Antibody variants against an HTH marR-type domain-containing protein

The target is an HTH marR-type domain-containing protein: MVQHEHELDLRLFRVWMKAYQALFTNIQTDIERYDIGFENFQILELLYSKGPHPVQKISDILSIPSGSMTYVVNKLEKQELVKRQCAPSDKRVFHVLLTEKGKQLFDDIFPKHTDVISQNLSFIEKEEKEQLIELLKKIGLGAEQLHEKGKQDDSQL

The starting antibody Fv, numbered sequentially along each chain, is the first baseline: VH: QVQLVQSGAEVKKPGSSVKVSCKASGYTFTDYADSWVRQAPGQGLEYLGIILPNFGLRNYNEKFKGRVTITADKSTSTAYMELSSLRSEDTAVYYCARAELDKDTFYLSIYVWGQGTMVTVSS VL: DVVMTQSPLSLPVTLGQPASISCRSSQSPSRSWGSSNLYWFQQRPGQSPRRLIYKVSNRASGVPDRFSGSGSGTDFTLKISRVEAEDVGVYYCMQMQFLQMTFGQGTKLEIK

All structures and effects on binding here are computed, not measured.

With heavy-chain Phe106Leu and light-chain Phe98His, the antibody is predicted to bind less tightly. In the baseline, both phenylalanines rest against target Leu141 and its neighbours. The mutant cannot be placed reliably on the target. Weaker hydrophobic packing is a plausible cause, but neither change can be blamed alone.

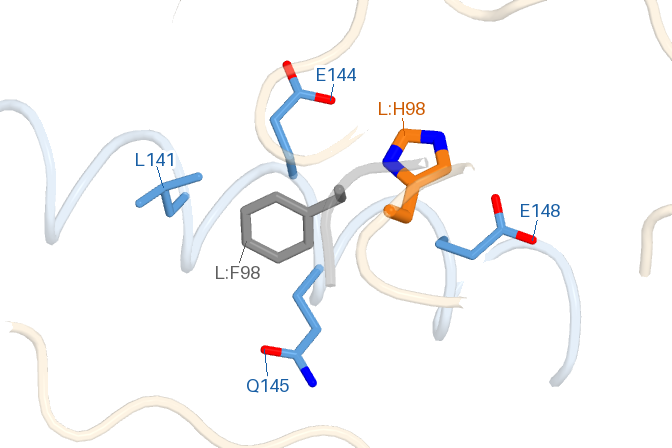
Light-chain Phe98His is shown with the old side chain gray, the new one orange, and target Leu141, Glu144, Gln145 and Glu148 blue. These views use one predicted model apiece and draw its polar contacts as dashes; the text goes by what most predictions agree on, which may be fewer bonds.

For heavy-chain Tyr107Arg, the prediction is worse binding. The tyrosine has no lasting contact with the target, and the mutant's placement is uncertain, so contacts do not explain the loss.

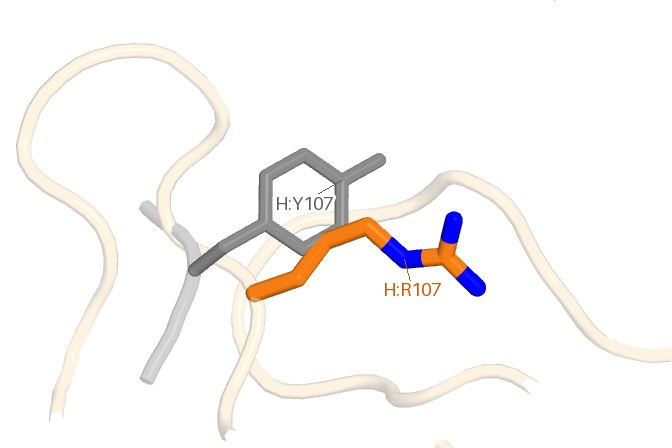
Heavy-chain Tyr107Arg is shown with no target residue near enough to draw.

The mutant with light-chain Gln27His and Gly34Trp is expected to bind more strongly than the baseline. Gln27 grazes target Lys151, whereas His27 finds no steady partner. Gly34 only brushes target Ile61, whereas Trp34 lies against target Glu144. The ring offers extra packing surface, though this pair cannot show which change matters. Both enter the baseline.

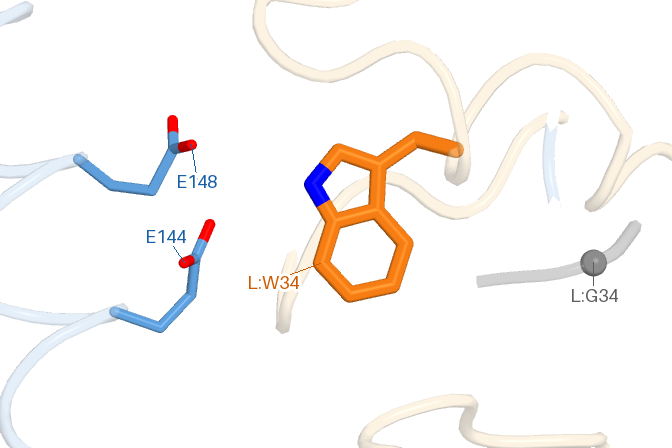
Light-chain Gly34Trp is shown near target Glu144 and Glu148, with the old binder laid onto the new pose.

According to the model, heavy-chain Leu52Val with light-chain Phe98Leu leaves binding about the same. Val52 settles against target Leu141, which Leu52 hardly reaches. Leu98 keeps the phenylalanine's contacts with target Leu141, Glu144 and Gln145 but loses Glu148. Nearby, target Lys137 trades a salt bridge with heavy-chain Asp31 for a backbone hydrogen bond from heavy-chain Asp102. Gains and losses may cancel, and neither change is kept.

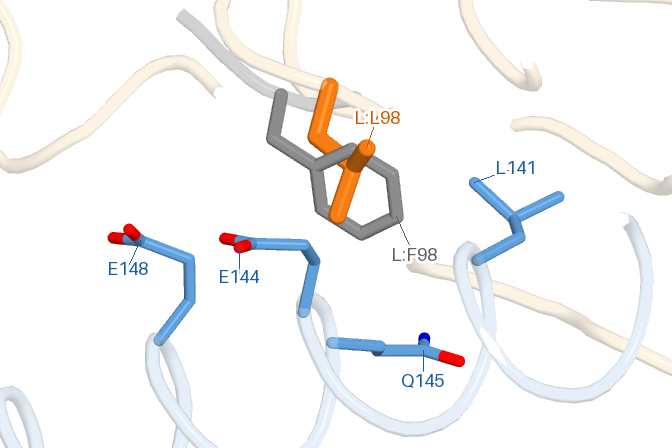
Light-chain Phe98Leu is shown with target Leu141, Glu144, Gln145 and Glu148.

Under heavy-chain Leu101Asp and light-chain Arg31Asn, predicted binding is far worse. Leu101 covers target Leu141, while Arg31 forms a salt bridge with target Glu144 and leans on target His147. The mutant has no trustworthy bound structure. Putting a charge beside a hydrophobic residue and removing an ion pair could each be costly.

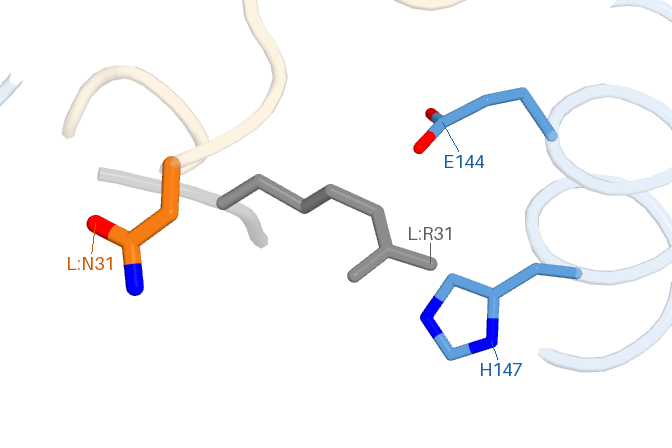
Light-chain Arg31Asn is shown with target Glu144 and His147.

Following light-chain Arg31Thr and Ser32Asn, the antibody is predicted to bind far less tightly. The model cannot settle where this mutant sits. Ser32 only skims target Asp60, so the stronger suspect is loss of the arginine's salt bridge to target Glu144. That fits the previous mutant too, although neither isolates Arg31.

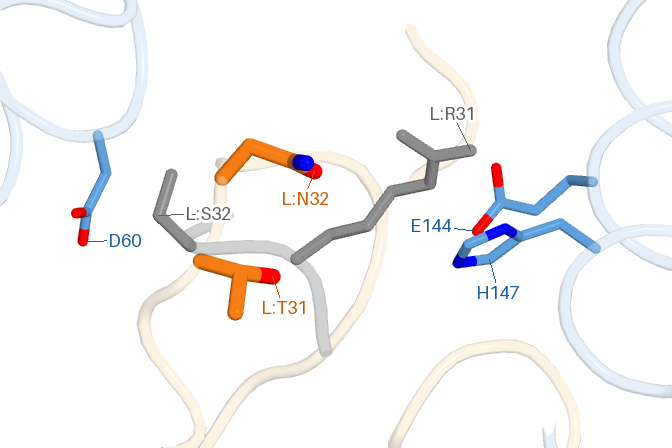
Light-chain Arg31Thr and Ser32Asn are laid onto the earlier pose beside target Asp60, Glu144 and His147.

For light-chain Trp34Gly, the prediction is essentially no change. The contact between position 34 and target Glu144 disappears, but light-chain Trp33 takes up packing there, and light-chain Ser32 gains a hydrogen bond to the backbone of target Asp60. Trp34 therefore looks dispensable. The earlier gain may owe more to light-chain His27, though its contacts do not show how. The baseline keeps Trp34.

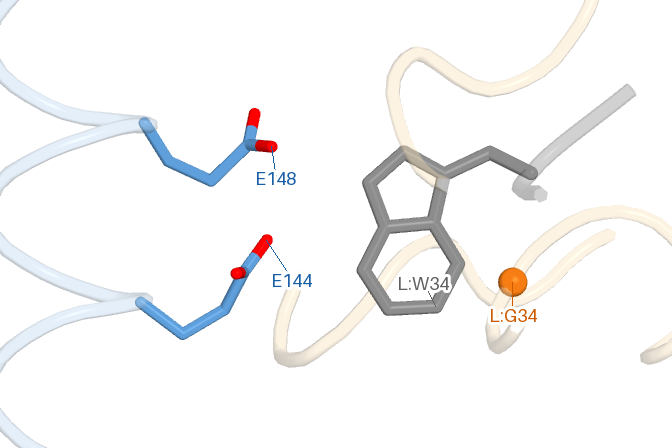
Light-chain Trp34Gly is shown with target Glu144 and Glu148.

The heavy-chain Lys103Glu mutant is expected to bind far more strongly than the baseline. Lys103 sits just within reach of target Lys137, positive beside positive, whereas Glu103 forms a salt bridge with it. Turning a likely repulsion into an attraction probably explains the gain. Heavy-chain Thr105 also gains packing against target Ile61, as does light-chain Trp33 against target Asp60. This mutant becomes the baseline.

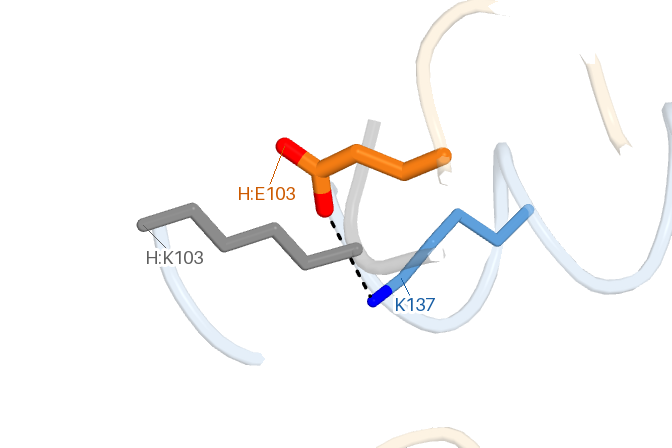
Heavy-chain Lys103Glu is shown with target Lys137.

According to the model, light-chain Ser30Val decreases binding. Ser30 hydrogen-bonds to target Glu148 and rests against target Lys151. Valine touches both but has no hydroxyl to donate that bond. A new hydrogen bond from light-chain Trp33 to target Asp60 apparently does not compensate.

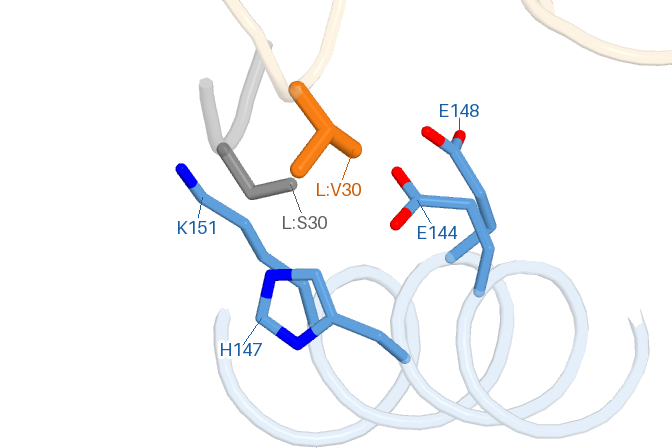
Light-chain Ser30Val is shown with target Glu144, His147, Glu148 and Lys151.

Under light-chain Ser30Lys, computed binding is worse. Lysine could in principle pair with target Glu148, but here it merely grazes target His147 and Gly150. The serine's contacts vanish, although light-chain Trp34 gains a hydrogen bond to target Glu144. Valine and lysine both forfeit the bond to target Glu148, which suggests why serine suits this spot.

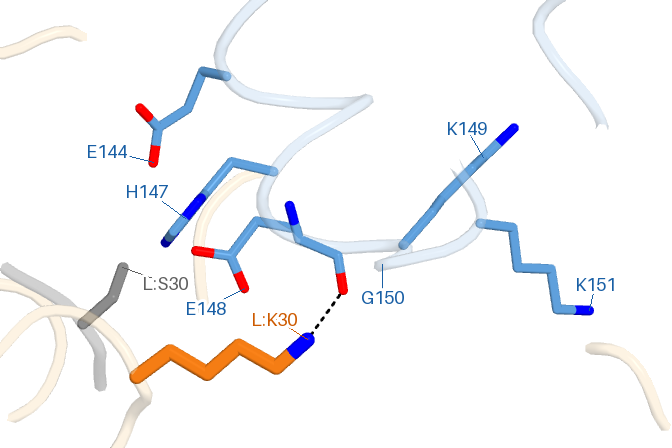
Light-chain Ser30Lys is shown with target residues including His147, Glu148, Gly150 and Lys151.

Following light-chain Gln100Pro, the antibody is predicted to bind far less tightly. Gln100 makes only glancing contact with target Gln152, too little to explain the loss, and the mutant has no reliable placement. Proline restricts the backbone and lacks an amide hydrogen, so it may distort the loop carrying light-chain Phe98.

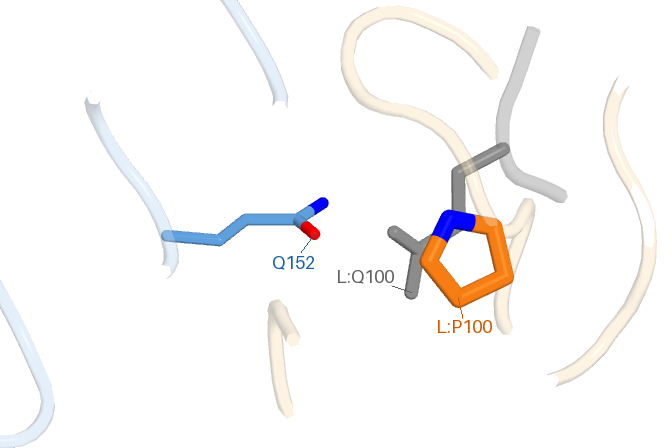
Light-chain Gln100Pro is laid onto the earlier pose beside target Gln152.

For heavy-chain Phe106Asn with light-chain Trp33Glu, the prediction is much worse binding. Phe106 covers target Gly140 and Leu141, while Asn106 retains Leu141 and hydrogen-bonds to target Glu144. Trp33 spreads across target Pro54, Gln56, Lys57 and Asp60, but Glu33 meets only Asp60, negative against negative. Light-chain Trp34 also loses its packing against target Glu144. Lost surface and repulsion probably both contribute, though each change's share is unknown.

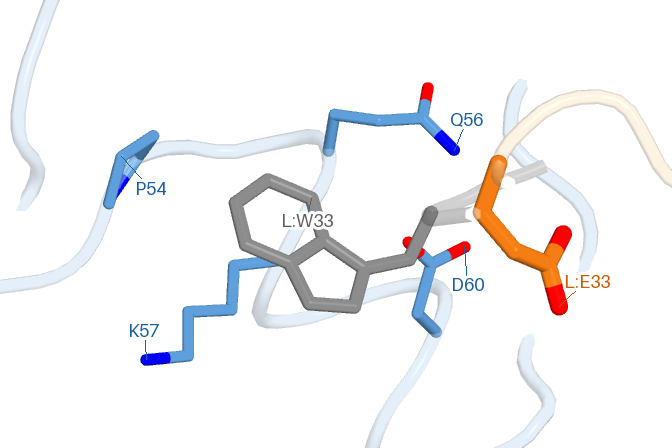
Light-chain Trp33Glu is shown with target Pro54, Gln56, Lys57 and Asp60.

The mutant with light-chain Ser57Asp and Phe98Trp is expected to bind less strongly than the baseline. Light-chain position 57 exchanges a backbone hydrogen bond to target Ser89 for a salt bridge with target Lys57. Trp98 keeps the phenylalanine's partners and adds a hydrogen bond to target Gln145. However, the antibody shifts: heavy-chain Thr105 leaves target Ile61, and light-chain Lys79 approaches the similarly charged target Arg92. Attractive local bonds may thus be outweighed by costs elsewhere.

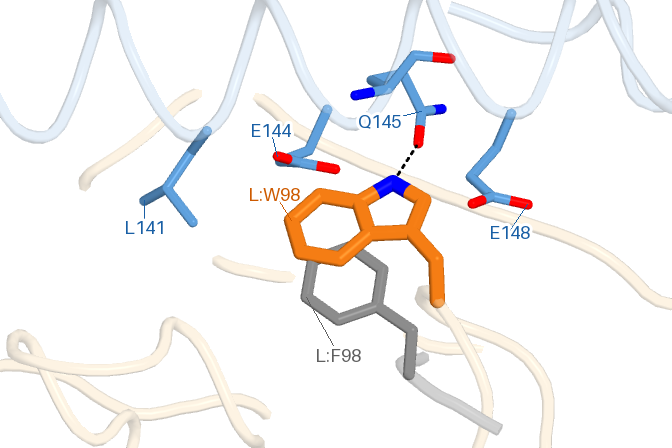
Light-chain Phe98Trp is shown with target Leu141, Glu144, Gln145 and Glu148.

According to the model, light-chain Ser28Gln with Trp33Asn decreases binding. Ser28 brushes target Lys151, while Gln28 has no stable partner. Asn33 only skims target Gln56 and Asp60, giving up the tryptophan's broad coverage. That loss is the likelier cause and fits the Glu33 mutant, although both mutants carry a second change.

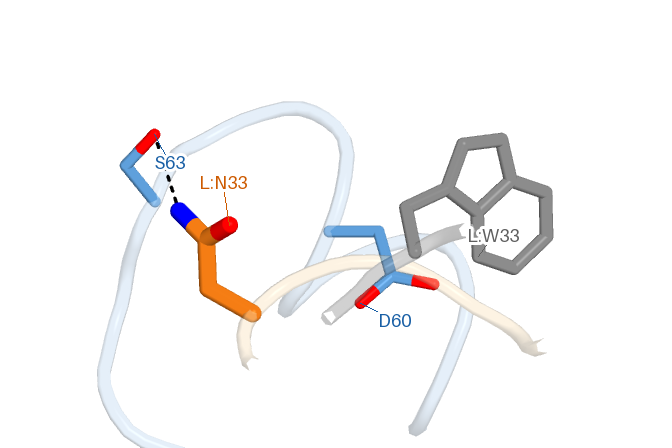
Light-chain Trp33Asn is shown near target Asp60 and Ser63, with the old binder laid onto the new pose.

The best design carries heavy-chain Lys103Glu with light-chain Gln27His and Gly34Trp. It is predicted to bind far better than the start, and its interface is modelled with moderate confidence.

Its sequence is: VH: QVQLVQSGAEVKKPGSSVKVSCKASGYTFTDYADSWVRQAPGQGLEYLGIILPNFGLRNYNEKFKGRVTITADKSTSTAYMELSSLRSEDTAVYYCARAELDEDTFYLSIYVWGQGTMVTVSS VL: DVVMTQSPLSLPVTLGQPASISCRSSHSPSRSWWSSNLYWFQQRPGQSPRRLIYKVSNRASGVPDRFSGSGSGTDFTLKISRVEAEDVGVYYCMQMQFLQMTFGQGTKLEIK

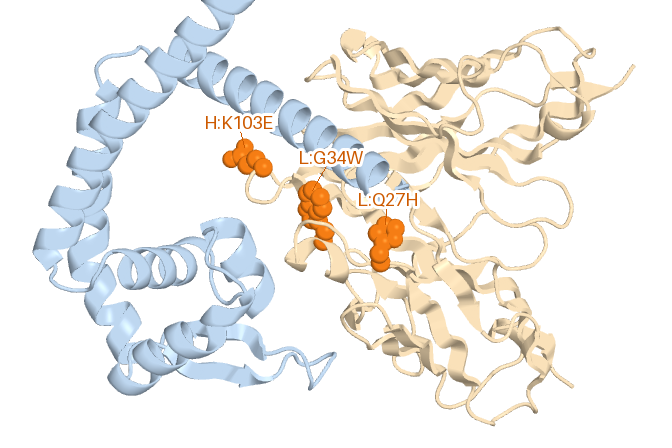
The whole final complex is shown with the target pale blue, the binder pale orange, and side chains that differ from the start as orange spheres.

The predictions favor hydrophobic side chains around target Leu141, supplied by heavy-chain Phe55, Leu57, Leu101 and Phe106 and light-chain Phe98, where leucine is tolerated alongside heavy-chain Val52. Around this patch, they favor complementary charges. The clearest case is glutamate at heavy-chain 103 facing target Lys137, and paired changes also support arginine at light-chain 31 facing target Glu144. Light-chain 30 does best with serine's small hydrogen-bond donor beside target Glu148. Light-chain 33 appears to need a broad aromatic ring over the target surface from Pro54 to Asp60, while the ring at light-chain 34 seems optional.

The predictions argue against like charges beside target Lys137 or Asp60, polar replacements around target Leu141, and new bonds that come with a shift away from existing contacts. They also disfavor proline at light-chain 100 and arginine at heavy-chain 107, even though the original residues there have little or no contact with the target.